# Recognizing a viral protease with helices and a tail

The peptidase C3 domain of the Beet ringspot virus RNA1 polyprotein poses a problem of mixed chemistry. One part of the site is a hairpin, two strands joined by a turn, where nonpolar side chains alternate with polar and charged ones. Beside it lies a cleft rich in backbone amides. A binder must cover the nonpolar surface while compensating the polar groups for the water it displaces.

Target sequence: AYAKSQAGDGLLPAARFVCCYLSTGGGFVSAMQYKNKSVRMTRHQALRFQEGEQLTVIFSSTGESQLIRWHKYMMREEPGSEIVTWLAPSLPSLSPDLKDLFLEDKEVDLPNHFKTIGYVLRVDNTAFHYDLLDTYAAVDKTPLPLKGVVGNELYLHEIPEKITFHYESRNDDCGMIILCQIKGKMRVVGMLVAGKDKTSWADIMPPNTL

The starting minibinder has 67 residues, forming three helices and a C-terminal tail: MIELLEAARELLRTSKSPSTRYAASEQIKIVKAAEGLDPEARREFEKKARKILKFLRENDDDDIRMF

This is the structural model for those sequences.
């Protein structure tokens, strides 16, 4: 099923088209399309899926859905990153006109301070809503420890640096992507991973290793 | 199961740690969902759940919450 966009979504039309979600019997995980027939999501959310579980993957770009079985071998991780890439041959290729949303490997020069747009897909019953967060962000090169519980297992992870921004995160902000204007184009530079009070943190998009 | 649920609820009520409160809230959901398990699976679930709650209680400091 394809959810309707909120009014005003046209301000960042490319970003709304990379959003997707992976639905299971017990909930959903908000994520984003990526290159080479892949989807990116946070590591702590991806670990909720069970081996062989059938997921409904819904892409906002087309409104279409697919049934794909989750297998651990499909997931790619980078050391020190909370953002994982899930690959499967049946996933759609990213549209060529959306490729500018992503930095090339040689363009990994994120400014230390920048005005950001946070963009999140929200699911409410059977409808999608899109929210924008317009704020100021900074790169913080100190570690961020992550602690919690995923699928009745302790989750302990640490990322070496993060994007920090003034925002009080809520549970339904999962999957928020962080955008920054780089070389005249709006680019996805991170994804929300944590927060405390009115401060939120995103992990920086890892390089494309596929 | 009742003891696990009460322990998680107590952490949720008393903790000043956002990550502990979040984890306790998730534990409540997981414990409720586990009520239908057969006896062997339930025993293994309870063993893990006790370890998690012990860890959360012993590491209940003011910290960062995942989303």
């Amino acid at each position: 099923a394809y959810a309707k966009s909120q009014a005003g979504d046209g301000l960042l039309p490319a970003a709304r088209f990379v959003c997707c979600y992976l639905s299971t019997g017990g909930g959903f995980v908000s994520a984003m399309q990526y290159k080479n027939k892949s989807v990116r999501m946070t590591r702590h959310q991806a670990l909720r899926f069970q081996e062989g579980e059938q997921l409904t993957v819904i892409f906002s770009s087309t409104g279409e859905s697919q049934l794909i079985r989750w297998h651990k071998y499909m997931m790619r991780e980078e050391p020190g990153s909370e953002i994982v890439t899930w690959l499967a041959p049946s996933l759609p290729s990213l549209s060529p006109d959306l490729k500018d949303l992503f930095l090339e490997d040689k363009e990994v020069d994120l400014p230390n301070h920048f005005k950001t747009i946070g963009y999140v897909l929200r699911v409410d019953n059977t409808a999608f809503h899109y929210d924008l967060l317009d704020t100021y962000a900074a790169v913080d090169k100190t570690p961020l420890p992550l602690k919690g519980v995923v699928g009745n297992e302790l989750y302990l992870h640490e990322i070496p640096e993060k994007i920090t921004f003034h925002y009080e995160s809520r549970n339904d902000d999962c999957g928020m992507i962080i955008l920054c204007q780089i070389k005249g184009k709006m680019r996805v530079v991170g994804m929300l991973v944590a927060g405390k009070d009115k401060t939120s943190w995103a992990d920086i998009m890892p390089p494309n290793t596929l | 199961m009742i003891e696990l649920l009460e322990a998680a609820r107590e952490l949720l009520r008393t903790s000043k740690s956002p990550s502990t409160r979040y984890a306790a809230s998730e534990q409540i959901k997981i414990v409720k969902a586990a009520e239908g398990l057969d006896p062997e699976a339930r025993r293994e679930f309870e063993k893990k759940a006790r370890k998690i709650l012990k860890f959360l209680r012993e590491n209940d400091d003011d910290d960062i919450r995942m989303f």

All structures here are computed rather than measured, so every effect on binding should be read as a prediction.

Each step alters the parent sequence, meaning the best design so far. Substitutions are always in the binder. Residues numbered above 67 belong to the target, and lower-numbered target residues are identified as such. Initially, binder Ile30, Phe45, Lys48, Ile52 and Phe55 meet the hairpin (Leu146 to Tyr155), while tail residues 64 to 67 occupy the cleft.

## The tail and the face toward the hairpin

The first step is Ala23Ile/Phe67Tyr. Ala23, in helix 2, has no lasting target contact. Phe67 rests against Ser169, Arg170, Asn171, Leu192, Ala194 and Gly195, and its backbone hydrogen-bonds to target His44. The variant's predicted affinity increases, and both substitutions are kept. Ile23 reaches Val149, whereas Tyr67 retains only Arg170 and Asn171. Gln27 and the Phe45 backbone gain hydrogen bonds to Asn152. A better grip on the hairpin may outweigh the looser terminus, though neither substitution is tested alone.

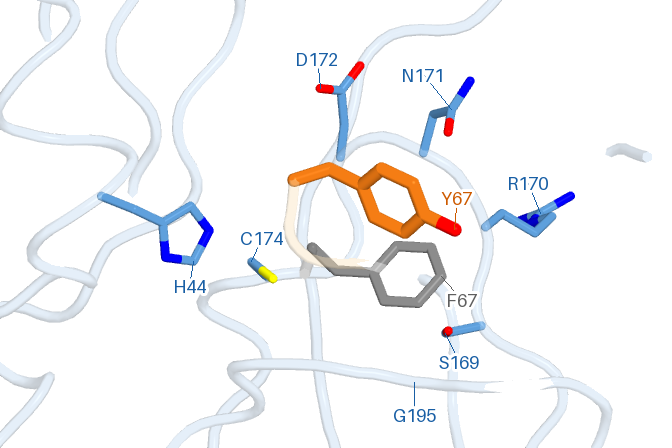
Phe67Tyr near target His44, Ser169, Arg170 and Asn171, with the old side chain gray, the new one orange and target residues blue. Here and below, any dashes link polar atoms that lie close in one sampled model; the text counts only contacts that most of the models share.

Ala41Glu/Leu53Ile/Ile64Thr changes two helix 3 residues outside the interface and a tail residue that lies against Lys196 and Trp201. In a word, the prediction is better, and all three join the parent sequence. Glu41 and Ile53 remain out of contact, and Thr64 only grazes Gly195, Lys196 and Trp201. The contacts do not explain the gain.

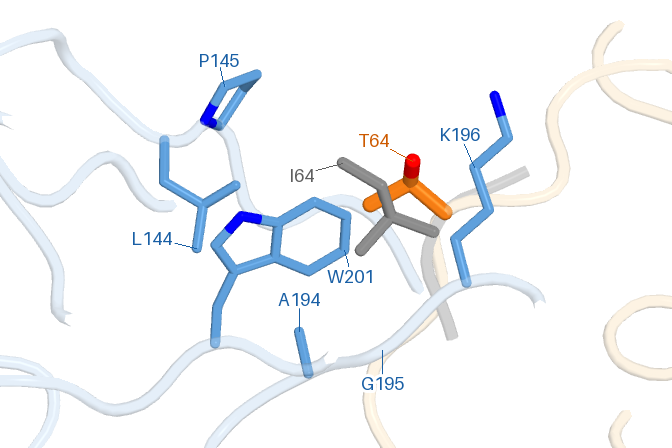
Ile64Thr beside target Gly195, Lys196 and Trp201.

In Ala49Ser/Asp62Asn, the original residues lightly touch Asn152 from helix 3 and Lys147 from the tail, respectively. The model expects binding to fall, so the pair is set aside. Ser49 stays at the margin of Asn152, Asn62 loses Lys147, and Ile52 leaves Glu153, although salt bridges form elsewhere. Each substitution also appears in another combination, and these contacts alone do not identify a cause.

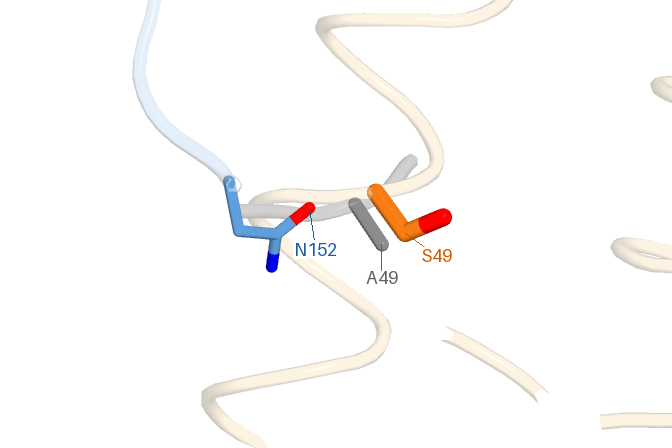
Ala49Ser beside target Asn152.

Ile52Val/Tyr67Phe shortens a helix 3 residue touching Val149, Asn152 and Glu153, and removes the hydroxyl from the ring beside Arg170 and Asn171. Put simply, the binder is predicted to stick about as before, and the parent sequence stands. Val52 keeps only Val149, while Phe67 recovers its broad seat in the cleft and pairs its backbone with Val193. The two effects may cancel, or both may be small.

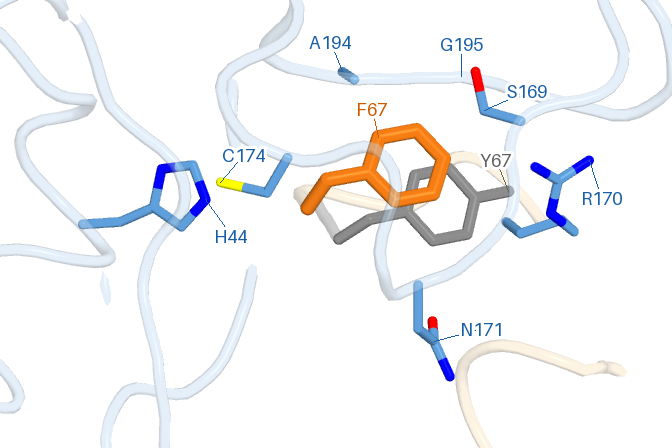
Tyr67Phe among target His44, Ser169, Asn171, Cys174 and Ala194.

## Helix 2 and the edge of the cleft

Tyr22Glu/Thr64Ile replaces two peripheral residues. Tyr22 of helix 2 brushes target Arg48 and Asn171, and Thr64 brushes Gly195, Lys196 and Trp201. Applied to the parent sequence, the pair strongly disfavors predicted binding and is dropped. No reliable bound arrangement emerges, so there are no new contacts to interpret.

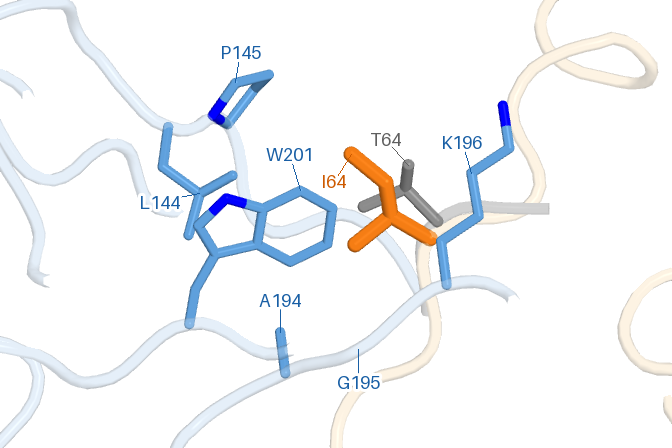
The Thr64Ile site, with target Leu144, Lys196 and Trp201.

Thr20Val/Thr64Ile combines the same tail substitution with one at a helix 2 position that has no target partner. Computed affinity is maintained, and neither is adopted. Val20 stays out of contact, while Ile64 meets Leu144, Ala194 and Trp201 without evident benefit. Since isoleucine is tolerated here, suspicion for the preceding loss shifts to Glu22 or to that particular pairing.

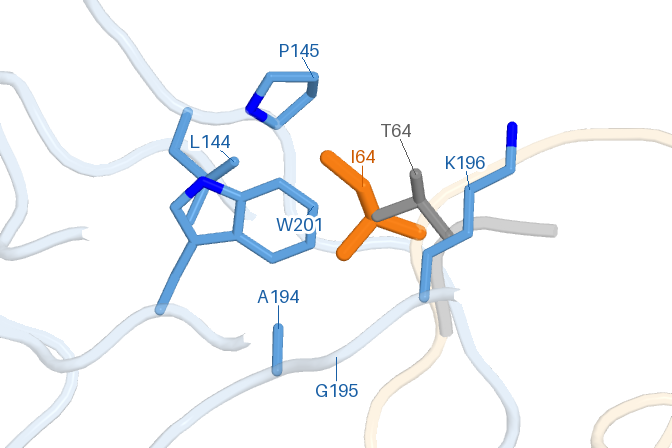
Thr64Ile near target Leu144, Ala194 and Trp201.

Leu4Val/Ala8Phe/Ser25Arg/Asp62Asn alters three noncontacting positions in helices 1 and 2, plus the aspartate that skims Lys147. The predicted verdict, in a word, is better, and all four are carried forward. None of the new side chains holds a target contact. The Met66 backbone gains a hydrogen bond to target His44 and the Tyr67 backbone pairs with Asp172, while Phe45 loses its bond to Asn152. An indirect effect through helix packing or tail placement is plausible, but no single substitution can claim it.

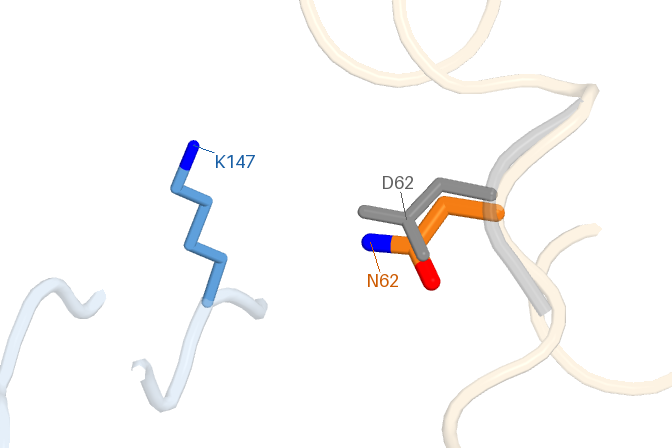
Asp62Asn beside target Lys147.

Next comes Ile30Ala/Lys51Glu/Thr64Ile. Ile30 of helix 2 covers Gly151, Lys51 of helix 3 grazes Leu154, and Thr64 lies loosely along Ala194 to Lys196. The model expects that binding probably falls, and the parent sequence is retained. Ala30 no longer reaches the target, Glu51 still grazes Leu154, and Ile64 meets Trp201. Phe55 also loses Val149. Glycine has no side chain to fill a gap, so shortening its partner may leave the hairpin turn uncovered, though the charge reversal at 51 could also contribute.

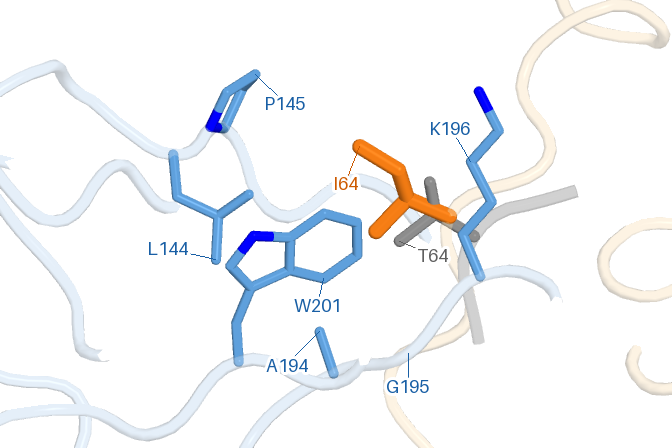
Thr64Ile with target Ala194, Gly195, Lys196 and Trp201.

## Along the cleft

Thr64Ile/Tyr67Phe changes the loosely held threonine and a tyrosine that now touches Asn171 and pairs its backbone with Asp172. Put simply, the modeled binder sticks about as tightly as before, and the pair is not kept. Ile64 lies against Lys196 and Trp201, and Phe67 settles broadly into the cleft. Met66, however, loses Leu146, Lys147 and its bond to target His44, suggesting that neighboring tail residues trade contacts.

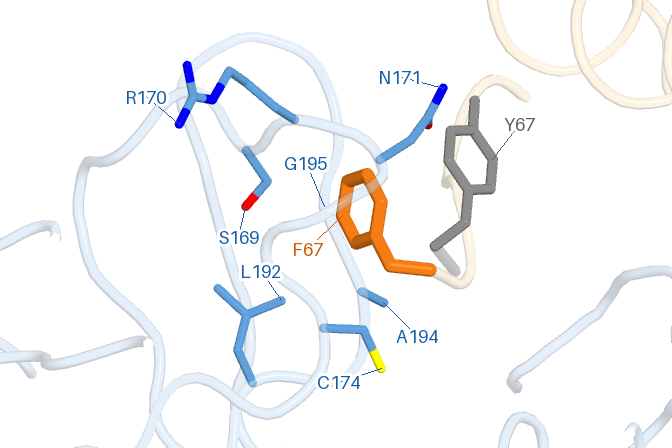
Tyr67Phe among target Ser169, Asn171, Leu192 and Ala194.

Asp63Lys/Arg65Val acts on the tail's charges. Asp63 touches Lys196 close to the like-charged Asp197, and Arg65 hydrogen-bonds to the backbones of Ser169 and Gly195. Applied to the parent sequence, the pair is predicted to be binding-neutral and is left out. Lys63 contacts Asp197 and pairs with its backbone. Val65 touches Asn171 and Gly195 and preserves the main-chain bond to Gly195, which evidently does not require arginine. Met66 loses contact with target His44 and Leu146, perhaps offsetting any relief of charge repulsion.

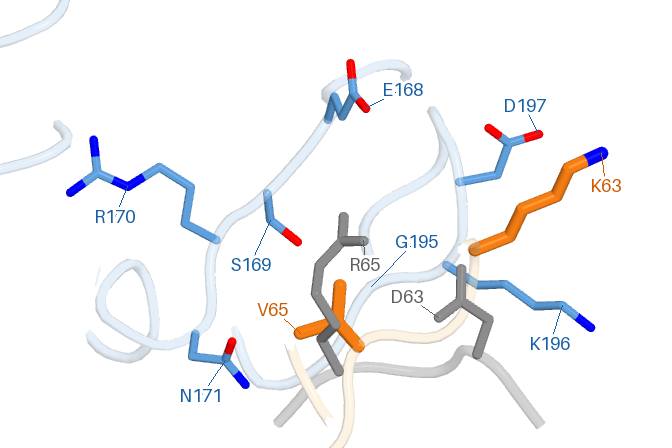
Asp63Lys/Arg65Val near target Ser169, Asn171, Gly195, Lys196 and Asp197.

Ile52Val/Thr64Ile/Tyr67Phe revisits Ile52 on Val149 and Asn152, Thr64 at the cleft's edge, and Tyr67 by Asn171 and Asp172. Predicted affinity is maintained, and the parent sequence stays. Val52 keeps Val149 alone, Ile64 meets Lys196 and Trp201, and Phe67 again fills the cleft. Because Thr64Ile/Tyr67Phe fares the same without Val52, the extra carbon of isoleucine at 52 appears dispensable.

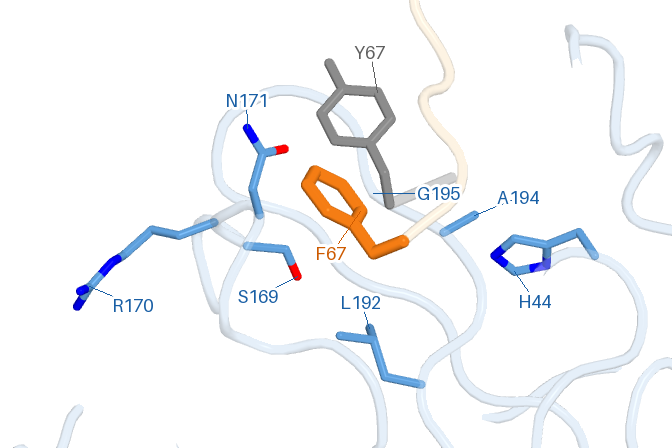
Tyr67Phe near target His44, Arg170, Leu192 and Gly195.

Thr64Ile/Tyr67Asn again replaces the marginal threonine, and exchanges the ring beside Asn171 for a small amide. In a word, the prediction is neutral, and neither is retained. Ile64 contacts Lys196 and Trp201, while Asn67 keeps only the backbone pairing with Asp172. In this arrangement of the tail, the ring seems to contribute little.

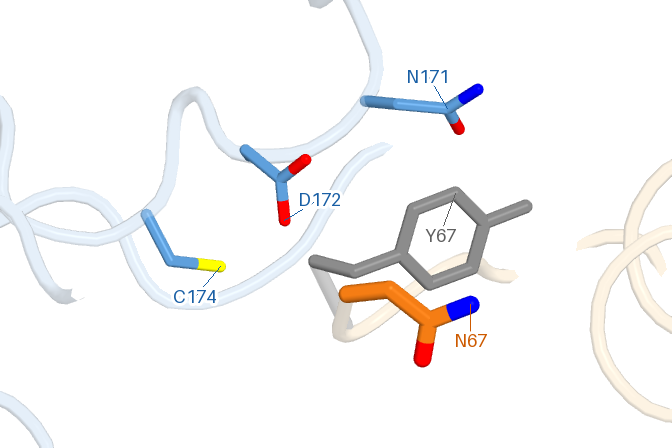
Tyr67Asn beside target Asn171, Asp172 and Cys174.

## Helix 3 against the hairpin

Phe55Val/Arg65Ser involves both parts of the site. Phe55 spans Lys147, Gly148, Val149 and Leu154, and Arg65 bonds to the Ser169 and Gly195 backbones. The model expects binding to fall sharply, and the variant is discarded. It cannot be placed on the target with confidence. The earlier tolerance of valine at 65 points toward Phe55, whose broad ring can cover strand surface beyond a valine's reach, but serine at 65 may share responsibility.

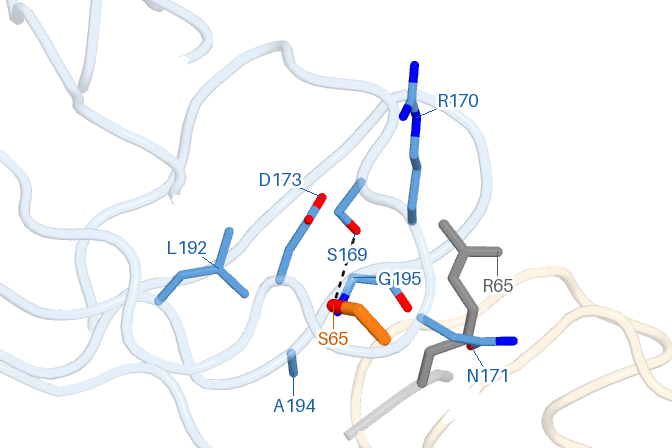
The Arg65Ser site, with target Ser169, Asn171 and Gly195.

Tyr22Asp/Ala49Ser replaces residues in glancing contact with Asn171 and Asn152, respectively. Put simply, the binder is predicted to stick more tightly, and both enter the parent sequence. Asp22 remains peripheral, but Ser49 now hydrogen-bonds to Asn152. Tyr67 settles into the cleft, bonding to target His44 and the Ser169 backbone as Met66 and Arg65 give up their bonds to those partners. Ser49 lacks its hydrogen bond in the less favorable Ala49Ser/Asp62Asn variant, so its value may depend on local geometry. Asp22 and the reseated tail could equally contribute.

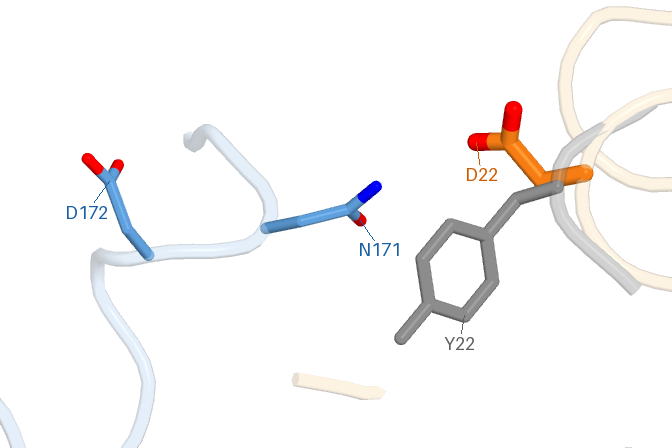
Tyr22Asp beside target Asn171 and Asp172.

## The pocket around the C terminus

In Ile52Thr/Tyr67Trp, the original isoleucine touches Val149, Asn152 and Leu154, and the tyrosine lies against Ser169 to Asn171, Leu192, Ala194 and Gly195. Applied to the parent sequence, the pair disfavors computed binding and is not adopted. Thr52 exchanges nonpolar contacts for hydrogen bonds to the Asn152 and Leu154 backbones, and Ile30, Lys48 and Phe55 each lose a hairpin contact. Trp67 stays in the pocket, gaining Cys174 but losing Leu192 and Gly195. A hydroxyl in the nonpolar patch may not repay its loss of water, although the larger ring could also be at fault.

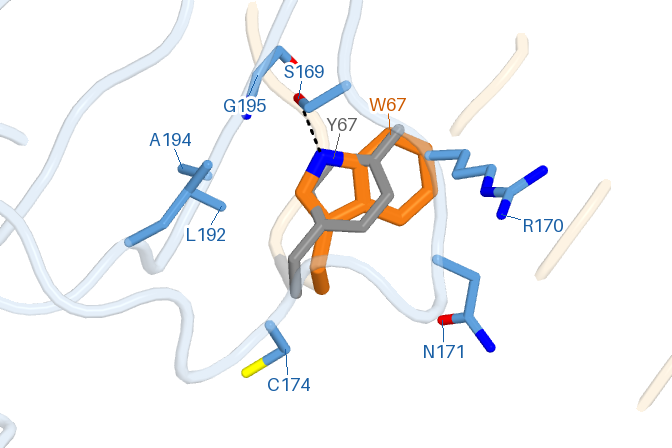
Tyr67Trp among target Ser169, Asn171, Cys174 and Ala194.

Glu41Ala/Arg42Lys/Tyr67His changes two noncontacting helix 3 residues and the same pocket-filling tyrosine. Predicted affinity is maintained, leaving the parent sequence in place. Ala41 and Lys42 find no partner. His67 occupies the pocket and hydrogen-bonds to Ser169, Asn171 and nearby backbone groups. These bonds may do little more than replace those made to water.

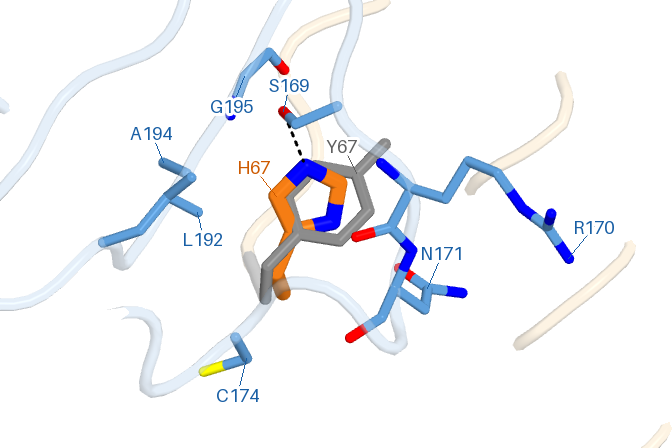
Tyr67His among target Ser169, Arg170, Asn171 and Gly195.

Asp22Glu/Tyr67Arg lengthens the acid that grazes Asn171 and replaces the pocket's ring with a flexible cation. The prediction, in a word, is worse, and both are rejected. Glu22 hydrogen-bonds to Asn171, and Arg67 contacts much of the pocket while bonding to Ser169 and Asn171, so the contacts do not account for the decline. Burying a charge may be costly. Glutamate at 22 is also present in two unfavorable variants, though the acceptance of aspartate argues against negative charge alone as the cause.

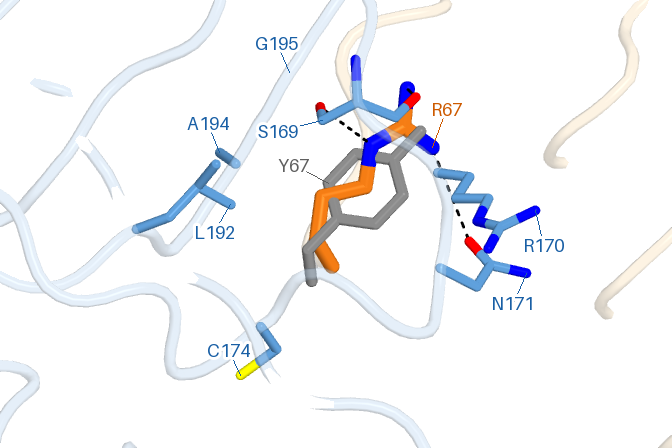
Tyr67Arg among target Ser169, Asn171, Cys174 and Leu192.

## The interface as a whole

The best design carries Leu4Val/Ala8Phe/Tyr22Asp/Ala23Ile/Ser25Arg/Ala41Glu/Ala49Ser/Leu53Ile/Asp62Asn/Ile64Thr/Phe67Tyr. It is predicted to bind far better than the starting design, with moderate confidence in the modeled interface.

Final sequence: MIEVLEAFRELLRTSKSPSTRDIAREQIKIVKAAEGLDPEERREFEKKSRKIIKFLRENDDNDTRMY

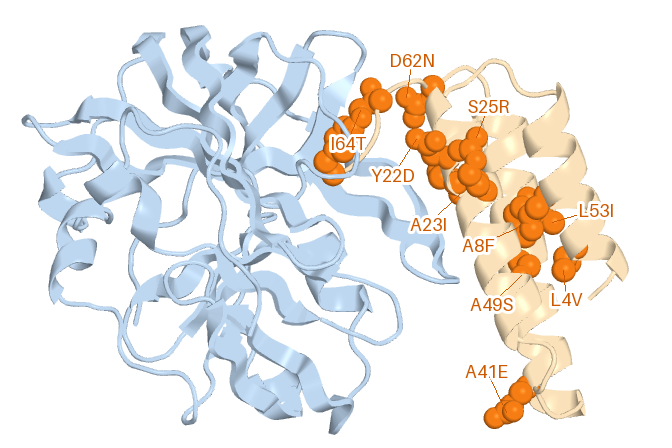
The final complex, with the target pale blue, the binder pale orange and side chains that differ from the start as orange spheres.

At the hairpin, the predictions favor a nonpolar cover: Ile23 on Val149, Ile30 over Gly151, isoleucine or valine at 52, and the broad ring of Phe55 across Lys147, Gly148 and Leu154. Polar partners border it, with Gln27 bonding to the Gly151 backbone, Ser49 to Asn152, and Lys48 forming a salt bridge with Glu153.

In the cleft, the favored design pairs its backbone at 65 and 67 with Gly195 and Val193, and sets Met66, which is never varied, against target His44, Leu146, Gly148 and Tyr155. Tyrosine, phenylalanine and histidine all appear acceptable at 67, and extra nonpolar bulk at 64 brings no evident gain. Because substitutions come in groups, the cautions are inferences. The predictions favor avoiding small residues at 30 and 55, a polar residue at 52, glutamate at 22, and tryptophan or arginine at 67.